The target was a DUF4468 domain-containing protein from Sphingobacterium sp.

Target sequence: MKKIVMLLSLVFLTFKGYGQDALNPPLIDDVVTYSETINSDLNKDKLYGNLKAWLASNFSSDKVAIDLDDLANGKVIVRLGLTRSFESLTMTRSSDLKYYLQVDIKDQKYRYILKLTDHYHKQTSQTVPELIEIANGRKKTMTNTSPYAKKQVQLISDTSNEIIQSLKEKIEFVDDF

Starting minibinder sequence: MDERSVERLFEAYLRKYPGSDLEEMVQEIYFHYHLDHKLDGEPNEEDYEEIRRFVIRLLRERR

Co-folded model of the target and the binder:
């Protein structure tokens, strides 16, 4: 029974992970976590070089902290900081997002693990799991609403998917010249 | 209660969510009113009910 439940959960996550359910980003131990292993035509050195170029070109140096950069073992760990906005009724509101990103690289294969490690929104104080519950109507509070929490969770999902797609595009880059 | 602010929120809400439930509307208006007025007090039922009554009045006046 446990093995069948785990298998069904894996299948569910794979289908849901295509961004079709932006109000239910995947949670592992109460942390929004995306992970995927991807086959590539590029060797390890090329994938690593592209990854480093992606980090240098897509993030300002004060918004990236490199915790590990280990070509020999094909492992890079960084922390990312981003600010994103959404429109609420009459005003633009902003959230600060901090991510942990691990990329493991081998010849013709890479894996990323992206975790939302911090979420700050000046106007509200819920944890991310609580936001997901409120956004989906499973929890009510006077300090947030379902429509507002939906925007906060959508922002998280859209930002996470932007990071993932940007990484995939750049790590697989092949120079025509 | 700043009735002009509640009325602005009411009008903004109806533009985005025409035909929504009264209680959903009041909750959203109250929440944004609290955010906009930087109330450092805890949410309270009396302020909520005052806004609710005013929103009901606004709805009646549109009919």
């Amino acid at each position: 029974m446990k093995k069948i439940v785990m298998l069904l959960s894996l299948v569910f996550l794979t289908f849901k992970g295509y961004g079709q359910d932006a109000l239910n980003p995947p949670l592992i131990d109460d942390v929004v976590t995306y992970s995927e292993t991807i086959n590539s035509d590029l060797n390890k050195d090329k994938l690593y070089g592209n990854l480093k170029a992606w980090l240098a070109s897509n993030f300002s140096s004060d918004k990236v902290a490199i915790d590990l950069d280990d070509l020999a073992n094909g492992k890079v760990i960084v922390r990312l900081g981003l600010t994103r906005s959404f429109e609420s009724l009459t005003m633009t509101r902003s959230s600060d997002l901090k991510y942990y990103l691990q990329v493991d690289i081998k010849d013709q294969k890479y894996r990323y693990i992206l975790k939302l490690t911090d979420h700050y929104h000046k106007q509200t104080s819920q944890t991310v799991p609580e936001l997901i519950e409120i956004a989906n109507g499973r929890k009510k509070t006077m300090t947030n609403t379902s429509p507002y929490a939906k925007k906060q969770v959508q922002l998280i999902s859209d930002t996470s998917n932007e990071i993932i797609q940007s990484l995939k595009e750049k790590i697989e880059f092949v120079d025509d010249f | 209660m700043d009735e002009r602010s509640v009325e602005r929120l009411f009008e903004a809400y109806l533009r985005k969510y025409p035909g929504s439930d009264l209680e959903e509307m009041v909750q959203e208006i109250y929440f944004h009113y609290h955010l906009d007025h930087k109330l450092d007090g805890e949410p309270n039922e009396e302020d909520y009910e005052e806004i609710r009554r005013f929103v009901i009045r606004l709805l009646r006046e549109r009919r």

Nothing was measured in a laboratory: all structures and effects on binding are computed predictions.

## Mutant 1: Phe31Leu

Phe31Leu was expected to make little difference to binding. On the binder's second helix, Phe31 had rested against target Thr124, Thr143, Asn144, Thr145 and Tyr148. The smaller leucine kept Asn144, Thr145 and Tyr148, suggesting that a hydrophobic side chain could serve here without the ring's extra reach. The starting design remained the running best.

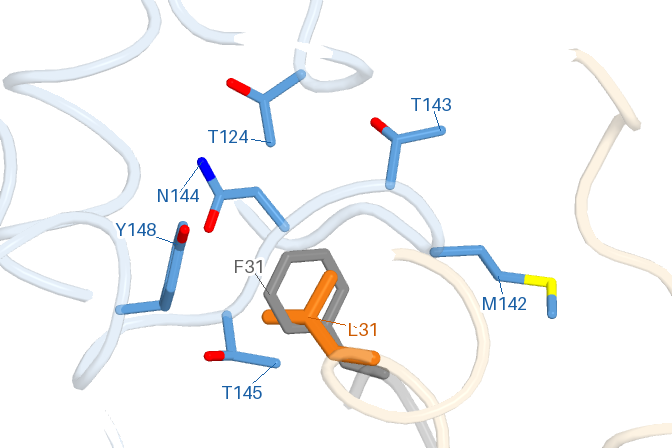
Phe31Leu, with the old side chain in gray, the new one in orange, and target residues including Thr143, Asn144, Thr145 and Tyr148 in blue. Each close-up shows one of several predicted models, with close polar atoms joined by dashes; a bond that most other predictions lack is treated as absent in the text.

## Mutant 2: Tyr17Trp/Asp36Ser/Asn44Lys

Tyr17Trp/Asp36Ser/Asn44Lys was expected to hurt binding badly and was dropped. Binder Asp36, on the second helix, had formed a salt bridge with target Arg93. In the binder's loops, Tyr17 had only grazed target Leu89, Pro147 and Lys151, and Asn44 had no steady partner. The mutant could not be placed reliably on the target. Losing the salt bridge was a plausible cause, but its effect could not be separated from the loop changes.

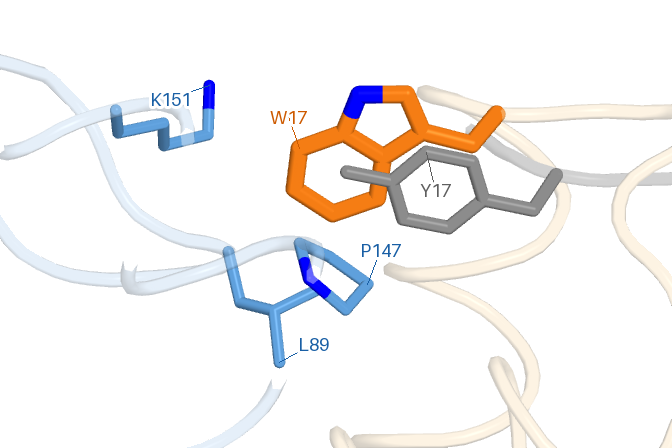
Tyr17Trp beside target Leu89, Pro147 and Lys151.

## Mutant 3: Leu35Phe

Leu35Phe was expected to hurt, so leucine stayed. From the binder's second helix, Leu35 had lain against target Gln123 and Tyr148. With phenylalanine, the modelled complex was too uncertain to assign contacts. A broad, rigid ring may have fitted this spot less well than an aliphatic chain.

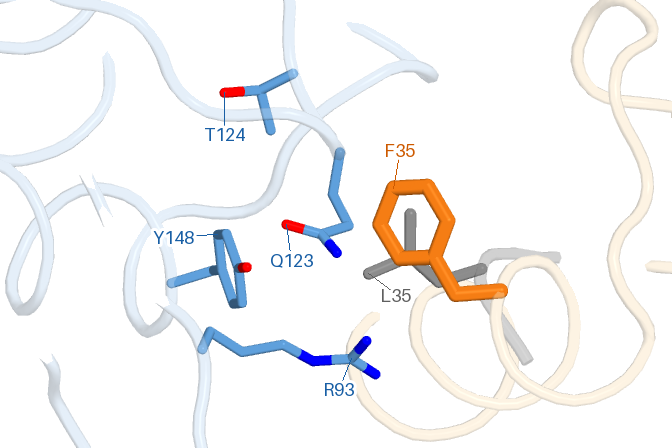
Leu35Phe with target Arg93, Gln123, Thr124 and Tyr148.

## Mutant 4: Leu9Gly/Phe31Trp/Asn44Arg

Together, Leu9Gly/Phe31Trp/Asn44Arg were expected to hurt binding, and none was kept. Leu9, on the binder's first helix, had brushed target Leu89 and Thr90, while binder Phe31 had covered the patch around target Thr145 and Tyr148. No dependable binding arrangement emerged. Glycine could have loosened the helix, tryptophan could have crowded the patch, or the loop's new positive charge could have been unwelcome.

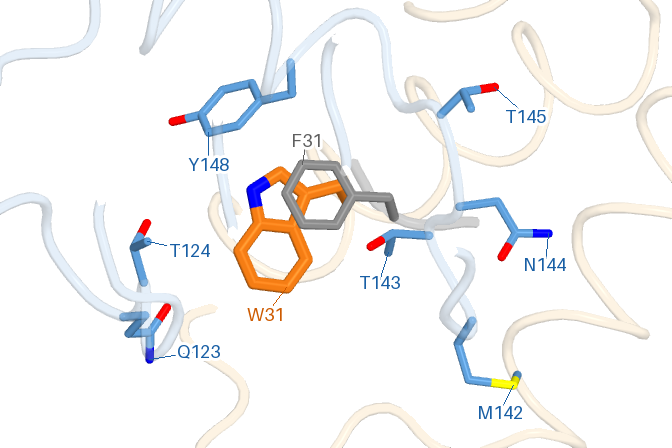
Phe31Trp among target residues including Thr124, Thr143, Asn144, Thr145 and Tyr148.

## Mutant 5: Leu35Ser

Leu35Ser was expected to hurt severely. The binder's placement became uncertain, and the short, polar serine probably could not replace leucine's packing against target Gln123 and Tyr148. Taken with the phenylalanine result, this pointed to a preference for a medium-sized nonpolar side chain. The starting design was still the running best.

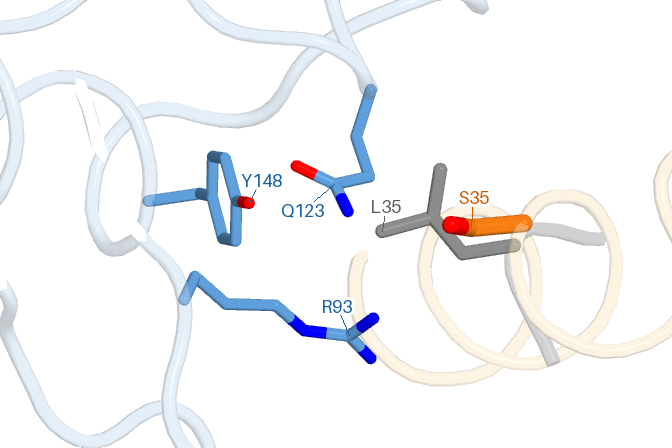
Leu35Ser, overlaid on the earlier design's pose, with target Arg93, Gln123 and Tyr148.

## Mutant 6: Lys16Glu

Lys16Glu was expected to help greatly and became the running best. On the binder's first helix, Lys16 had held a positive charge near target Lys151. Glutamate formed a salt bridge with that lysine instead, and it also packed against target Leu89 and hydrogen-bonded to its backbone.

Nearby, binder Leu9 settled onto target Leu89 and Thr90, and binder Tyr17 onto target Leu89. Replacing repulsion with attraction apparently let this side of the binder sit more snugly around the hydrophobic leucine in the target's loop.

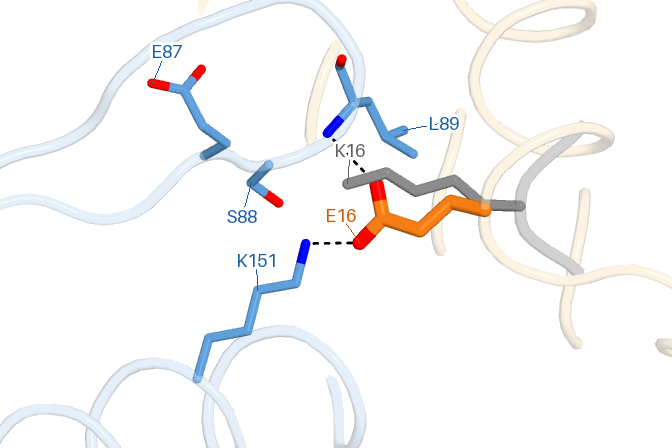
Lys16Glu with target Glu87, Ser88, Leu89 and Lys151.

## Mutant 7: Arg8Leu/Glu16Lys/Tyr17Lys

Against the new running best, Arg8Leu/Glu16Lys/Tyr17Lys was expected to hurt a great deal and was discarded. Binder Arg8, on the first helix, had scarcely reached target Thr90, whereas binder Glu16 had paired with target Lys151 and binder Tyr17 had leaned on target Leu89 and Pro147. The mutant gave no trustworthy complex. Undoing the charge reversal probably contributed, and another lysine next door may have added to the repulsion.

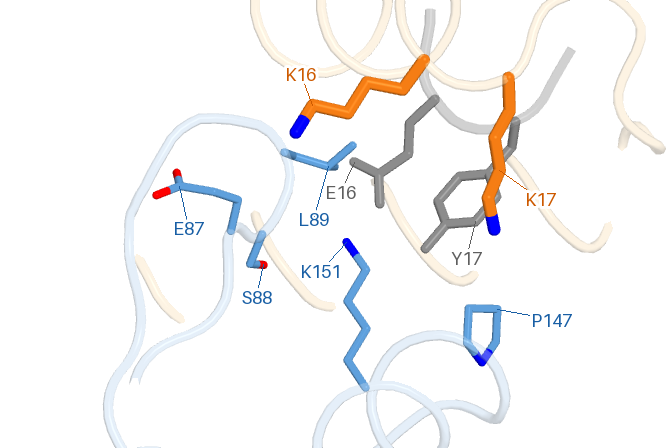
Glu16Lys and Tyr17Lys near target Leu89, Pro147 and Lys151.

## Mutant 8: Ala12His/Phe31Thr/Leu35Glu

Ala12His/Phe31Thr/Leu35Glu was expected to hurt binding sharply. On the binder's first helix, His12 kept alanine's contact with target Leu89 and added packing and a hydrogen bond to Thr90. Binder Glu35 made a salt bridge with target Arg93 and hydrogen bonds to His121 and Tyr148.

Packing suffered, however. Binder Thr31 reached only target Thr143 and Tyr148, while binder Leu9 and Glu28 no longer packed against target Thr90 and Thr145, respectively. Polar groups must shed water to enter an interface, so the new bonds may not have repaid that cost and the lost hydrophobic contact. The running best was unchanged.

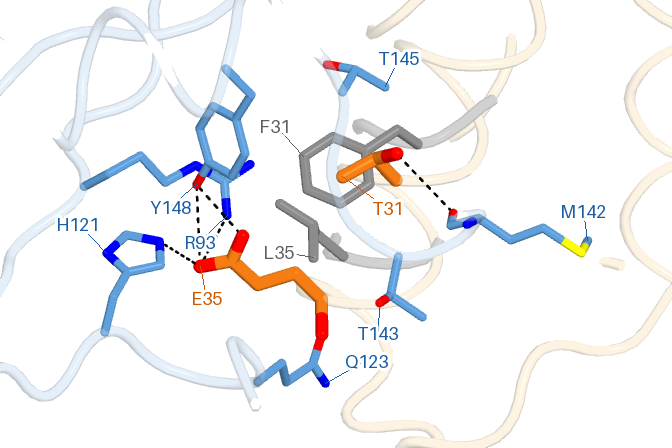
Phe31Thr and Leu35Glu with target residues including Arg93, His121, Thr143 and Tyr148.

## Mutant 9: Ala12Lys/Glu16Lys/His32Phe

The combination Ala12Lys/Glu16Lys/His32Phe was expected to hurt greatly and was not carried forward. Binder Lys12 still touched target Leu89. On the binder's second helix, Phe32 spread across target Ser88, Leu89, Thr90 and Tyr148 but lacked histidine's hydrogen bond to Ser88, and binder Asp36 gained a hydrogen bond to target Thr90.

Meanwhile, binder Lys16 again faced target Lys151, and binder Leu9 and Tyr17 lost the packing that had arrived with Glu16. That mirror image made position 16 the likeliest culprit, though the other mutations may have shared the blame.

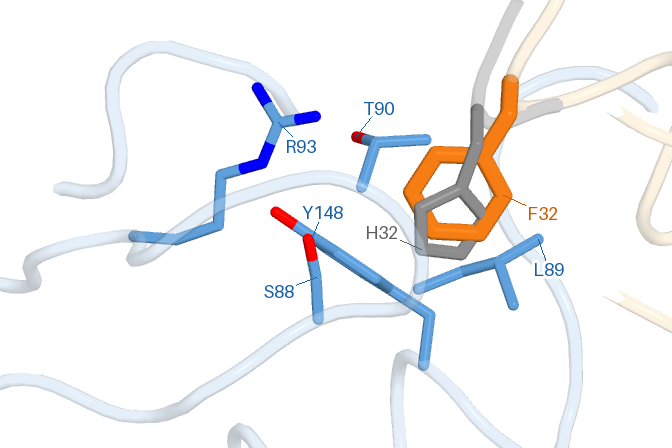
His32Phe with target Ser88, Leu89, Thr90, Arg93 and Tyr148.

## Mutant 10: Glu28Ile

On its own, Glu28Ile was expected to hurt badly, so glutamate stayed. On the binder's second helix, both side chains packed against target Thr145 and Pro147, but only glutamate could hydrogen-bond to Thr145. Other packing also disappeared: binder Leu9 with target Thr90, binder Tyr13 with target Leu89, and binder Leu35 with target Arg93. The glutamate's hydrogen bond or charge therefore seemed to help position the wider interface.

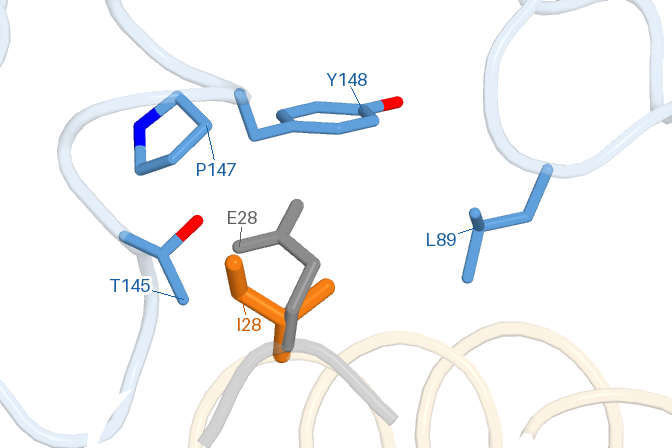
Glu28Ile beside target Leu89, Thr145, Pro147 and Tyr148.

## Mutant 11: Tyr13Asn/Phe31Leu/Asn44Ser

Tyr13Asn/Phe31Leu/Asn44Ser was expected to help, and all three mutations joined Glu16 in the running best. On the binder's first helix, Asn13 touched target Leu89 as tyrosine had. Binder Leu31 gave up target Thr124 and Thr143 while keeping Asn144, Thr145 and Tyr148. Target Met142 gained packing from binder Tyr30 and a glancing contact from binder Ser44.

Phe31Leu alone had been neutral in the starting design, so the benefit may have come from the other mutations or from the combination. The contacts did not settle which.

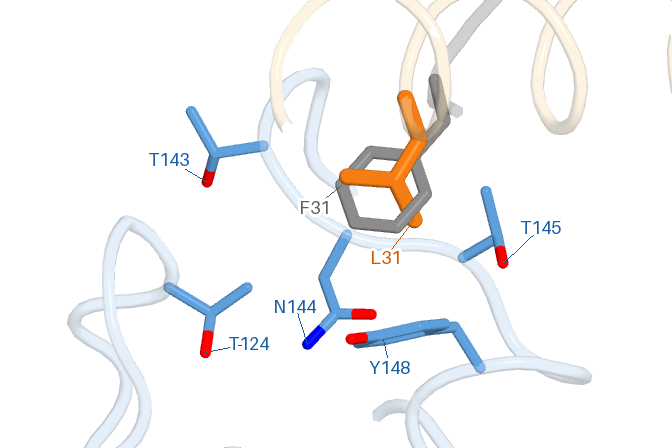
Phe31Leu with target Thr124, Thr143, Asn144, Thr145 and Tyr148.

## Mutant 12: Leu35Met/Lys38Gln/Arg63Ala

Leu35Met/Lys38Gln/Arg63Ala was expected neither to help nor to hurt appreciably, and the running best stood. Binder Met35 kept leucine's contacts with target Gln123 and Tyr148 but not Arg93. In a binder loop, Gln38 removed a positive charge near target Lys122 without finding a partner, and the terminal position 63 had no steady contact before or after. Binder Tyr30 also slipped off target Met142. Unlike Lys16Glu, this removal of a like charge created no attraction in its place, which may explain the different result.

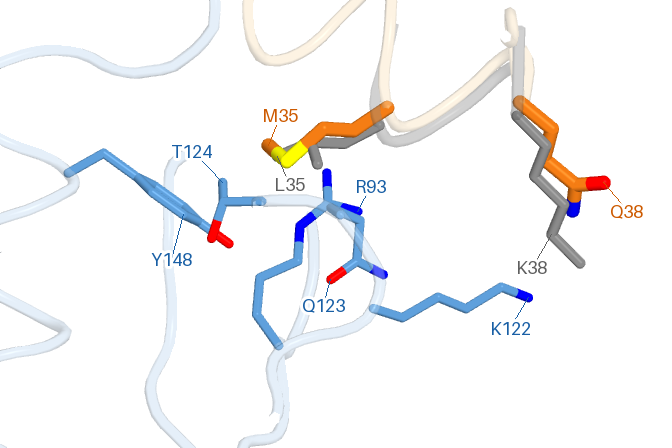
Leu35Met and Lys38Gln with target Arg93, Lys122, Gln123, Thr124 and Tyr148.

## Mutant 13: Leu35Met

With Leu35Met alone, binding was expected to stay about the same. Methionine again lay against target Gln123 and Tyr148 and lost Arg93, while binder Lys38 no longer sat close to target Lys122. Being flexible, nonpolar and near leucine in size, methionine seemed an even exchange where phenylalanine and serine had not been. The running best did not change.

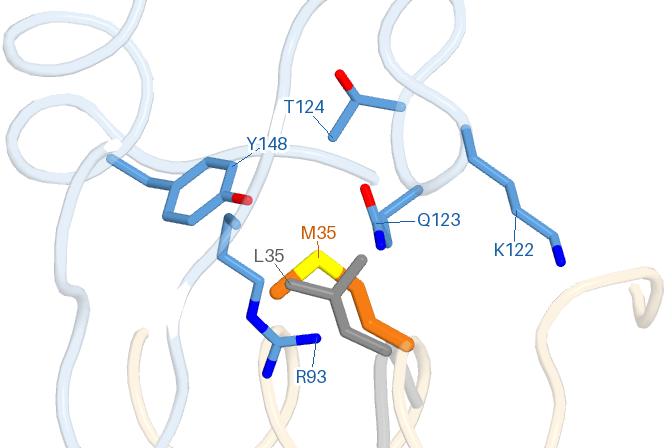
Leu35Met beside target Arg93, Lys122, Gln123, Thr124 and Tyr148.

## Mutant 14: Asp2Asn/Leu35Met/Tyr48Leu

Asp2Asn/Leu35Met/Tyr48Leu was expected to help binding and became the running best. Binder position 2 made no steady target contact in either form, and Met35 packed as before. On the binder's third helix, Tyr48 had rested on target Met142, which Leu48 only skimmed. Binder Leu39 now packed against target Lys122 and Gln123, binder Lys38 was clear of that target lysine, and binder Pro43 lost target Thr143.

Since Leu35Met alone had been neutral, the gain appeared to need Asp2Asn, Tyr48Leu or both, perhaps acting through a repositioning of the binder loop carrying Leu39.

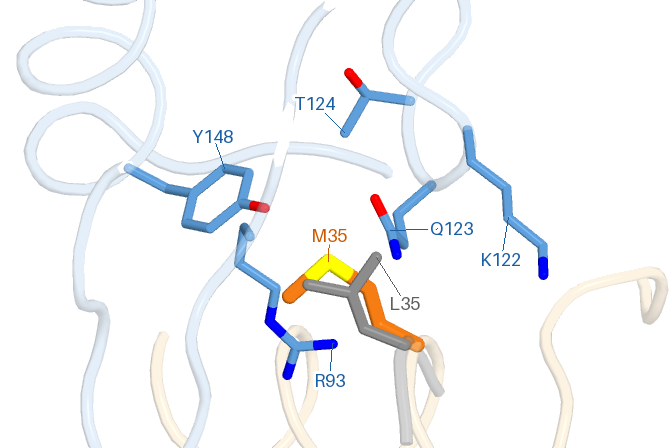
Leu35Met among target Arg93, Lys122, Gln123, Thr124 and Tyr148.

## Mutant 15: Tyr17Asn/Met35Trp/Asp36Glu

Tyr17Asn/Met35Trp/Asp36Glu was expected to hurt and was set aside. Binder Asn17 kept target Pro147 but lost Leu89. Binder Trp35 added packing against target Thr124 and a hydrogen bond to the Gln123 backbone. Binder Glu36, despite carrying the same charge as aspartate, lost the salt bridge with target Arg93 and merely brushed Met91. The longer acid or its bulky new neighbour may have spoiled the pairing, although no mutation was isolated as the cause.

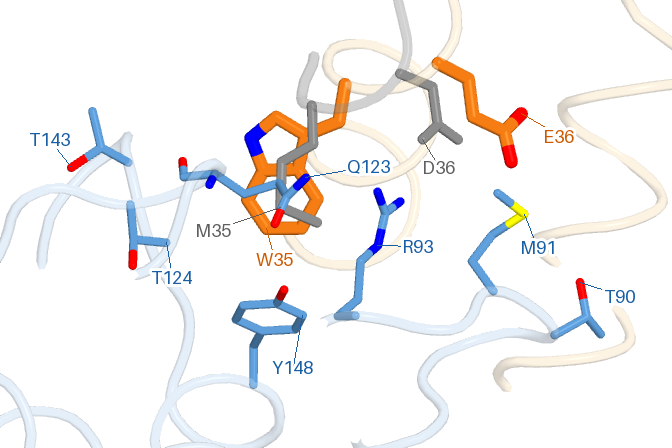
Met35Trp and Asp36Glu with target residues including Met91, Arg93, Gln123, Thr124 and Tyr148.

## Mutant 16: Tyr17Leu/Glu28Gln/Pro43Gln

Tyr17Leu/Glu28Gln/Pro43Gln was expected to hurt severely, leaving the running best in place. Binder Tyr17 had touched target Leu89 and Pro147, binder Glu28 had hydrogen-bonded to target Thr145, and binder Pro43 had rested on target Met142. The mutant's position was too uncertain to read new contacts. Glutamine can still form hydrogen bonds, so the missing charge may have mattered, but so might the loss of the aromatic ring or the loop-stiffening proline.

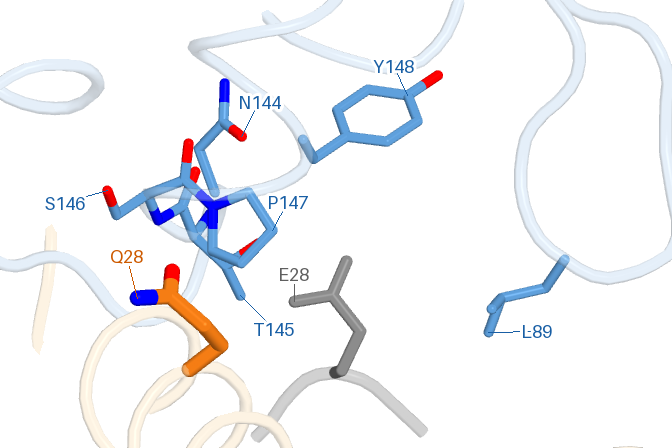
Glu28Gln, overlaid on the earlier design's pose, with target residues including Leu89, Thr145, Pro147 and Tyr148.

## The final design

Mutant 14 was the best overall. It carried Asp2Asn/Tyr13Asn/Lys16Glu/Phe31Leu/Leu35Met/Asn44Ser/Tyr48Leu, had a confidently modelled interface, and was predicted to bind far better than the start.

Final sequence: MNERSVERLFEANLREYPGSDLEEMVQEIYLHYHMDHKLDGEPSEEDLEEIRRFVIRLLRERR

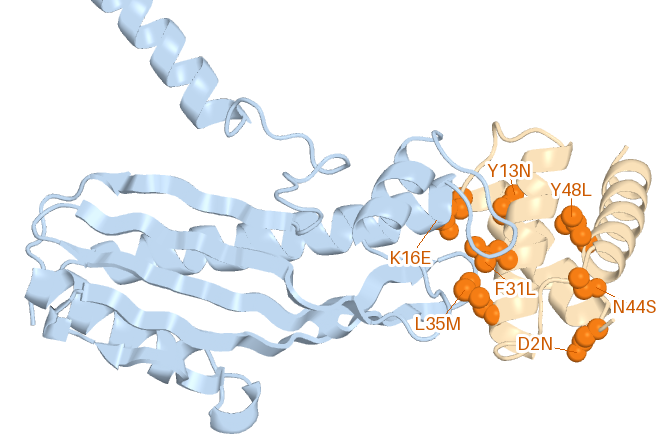
The final complex, with the target in pale blue, the binder in pale orange, and side chains that differ from the start as orange spheres.

The predictions favored acidic binder residues at three places: Glu16 opposite target Lys151, Glu28 at target Thr145, and Asp36 opposite target Arg93. Single mutations supported the first two, while Asp36 was changed only in combinations. Binder Leu9, Ala12, Asn13, Tyr17 and His32 surrounded target Leu89, with the histidine also hydrogen-bonding to target Ser88. Beside target Tyr148, the predictions favored hydrophobic side chains: leucine or phenylalanine at binder position 31, and leucine or methionine at 35. Binder Leu39 added packing against target Lys122 and Gln123, as did binder Tyr30, Pro43 and Glu45 against target Met142.

The predictions most clearly disfavored lysine at binder position 16, isoleucine at 28, and serine or phenylalanine at 35. Combinations that put tryptophan or a polar side chain at 31 or 35 also fared poorly, even when they added hydrogen bonds.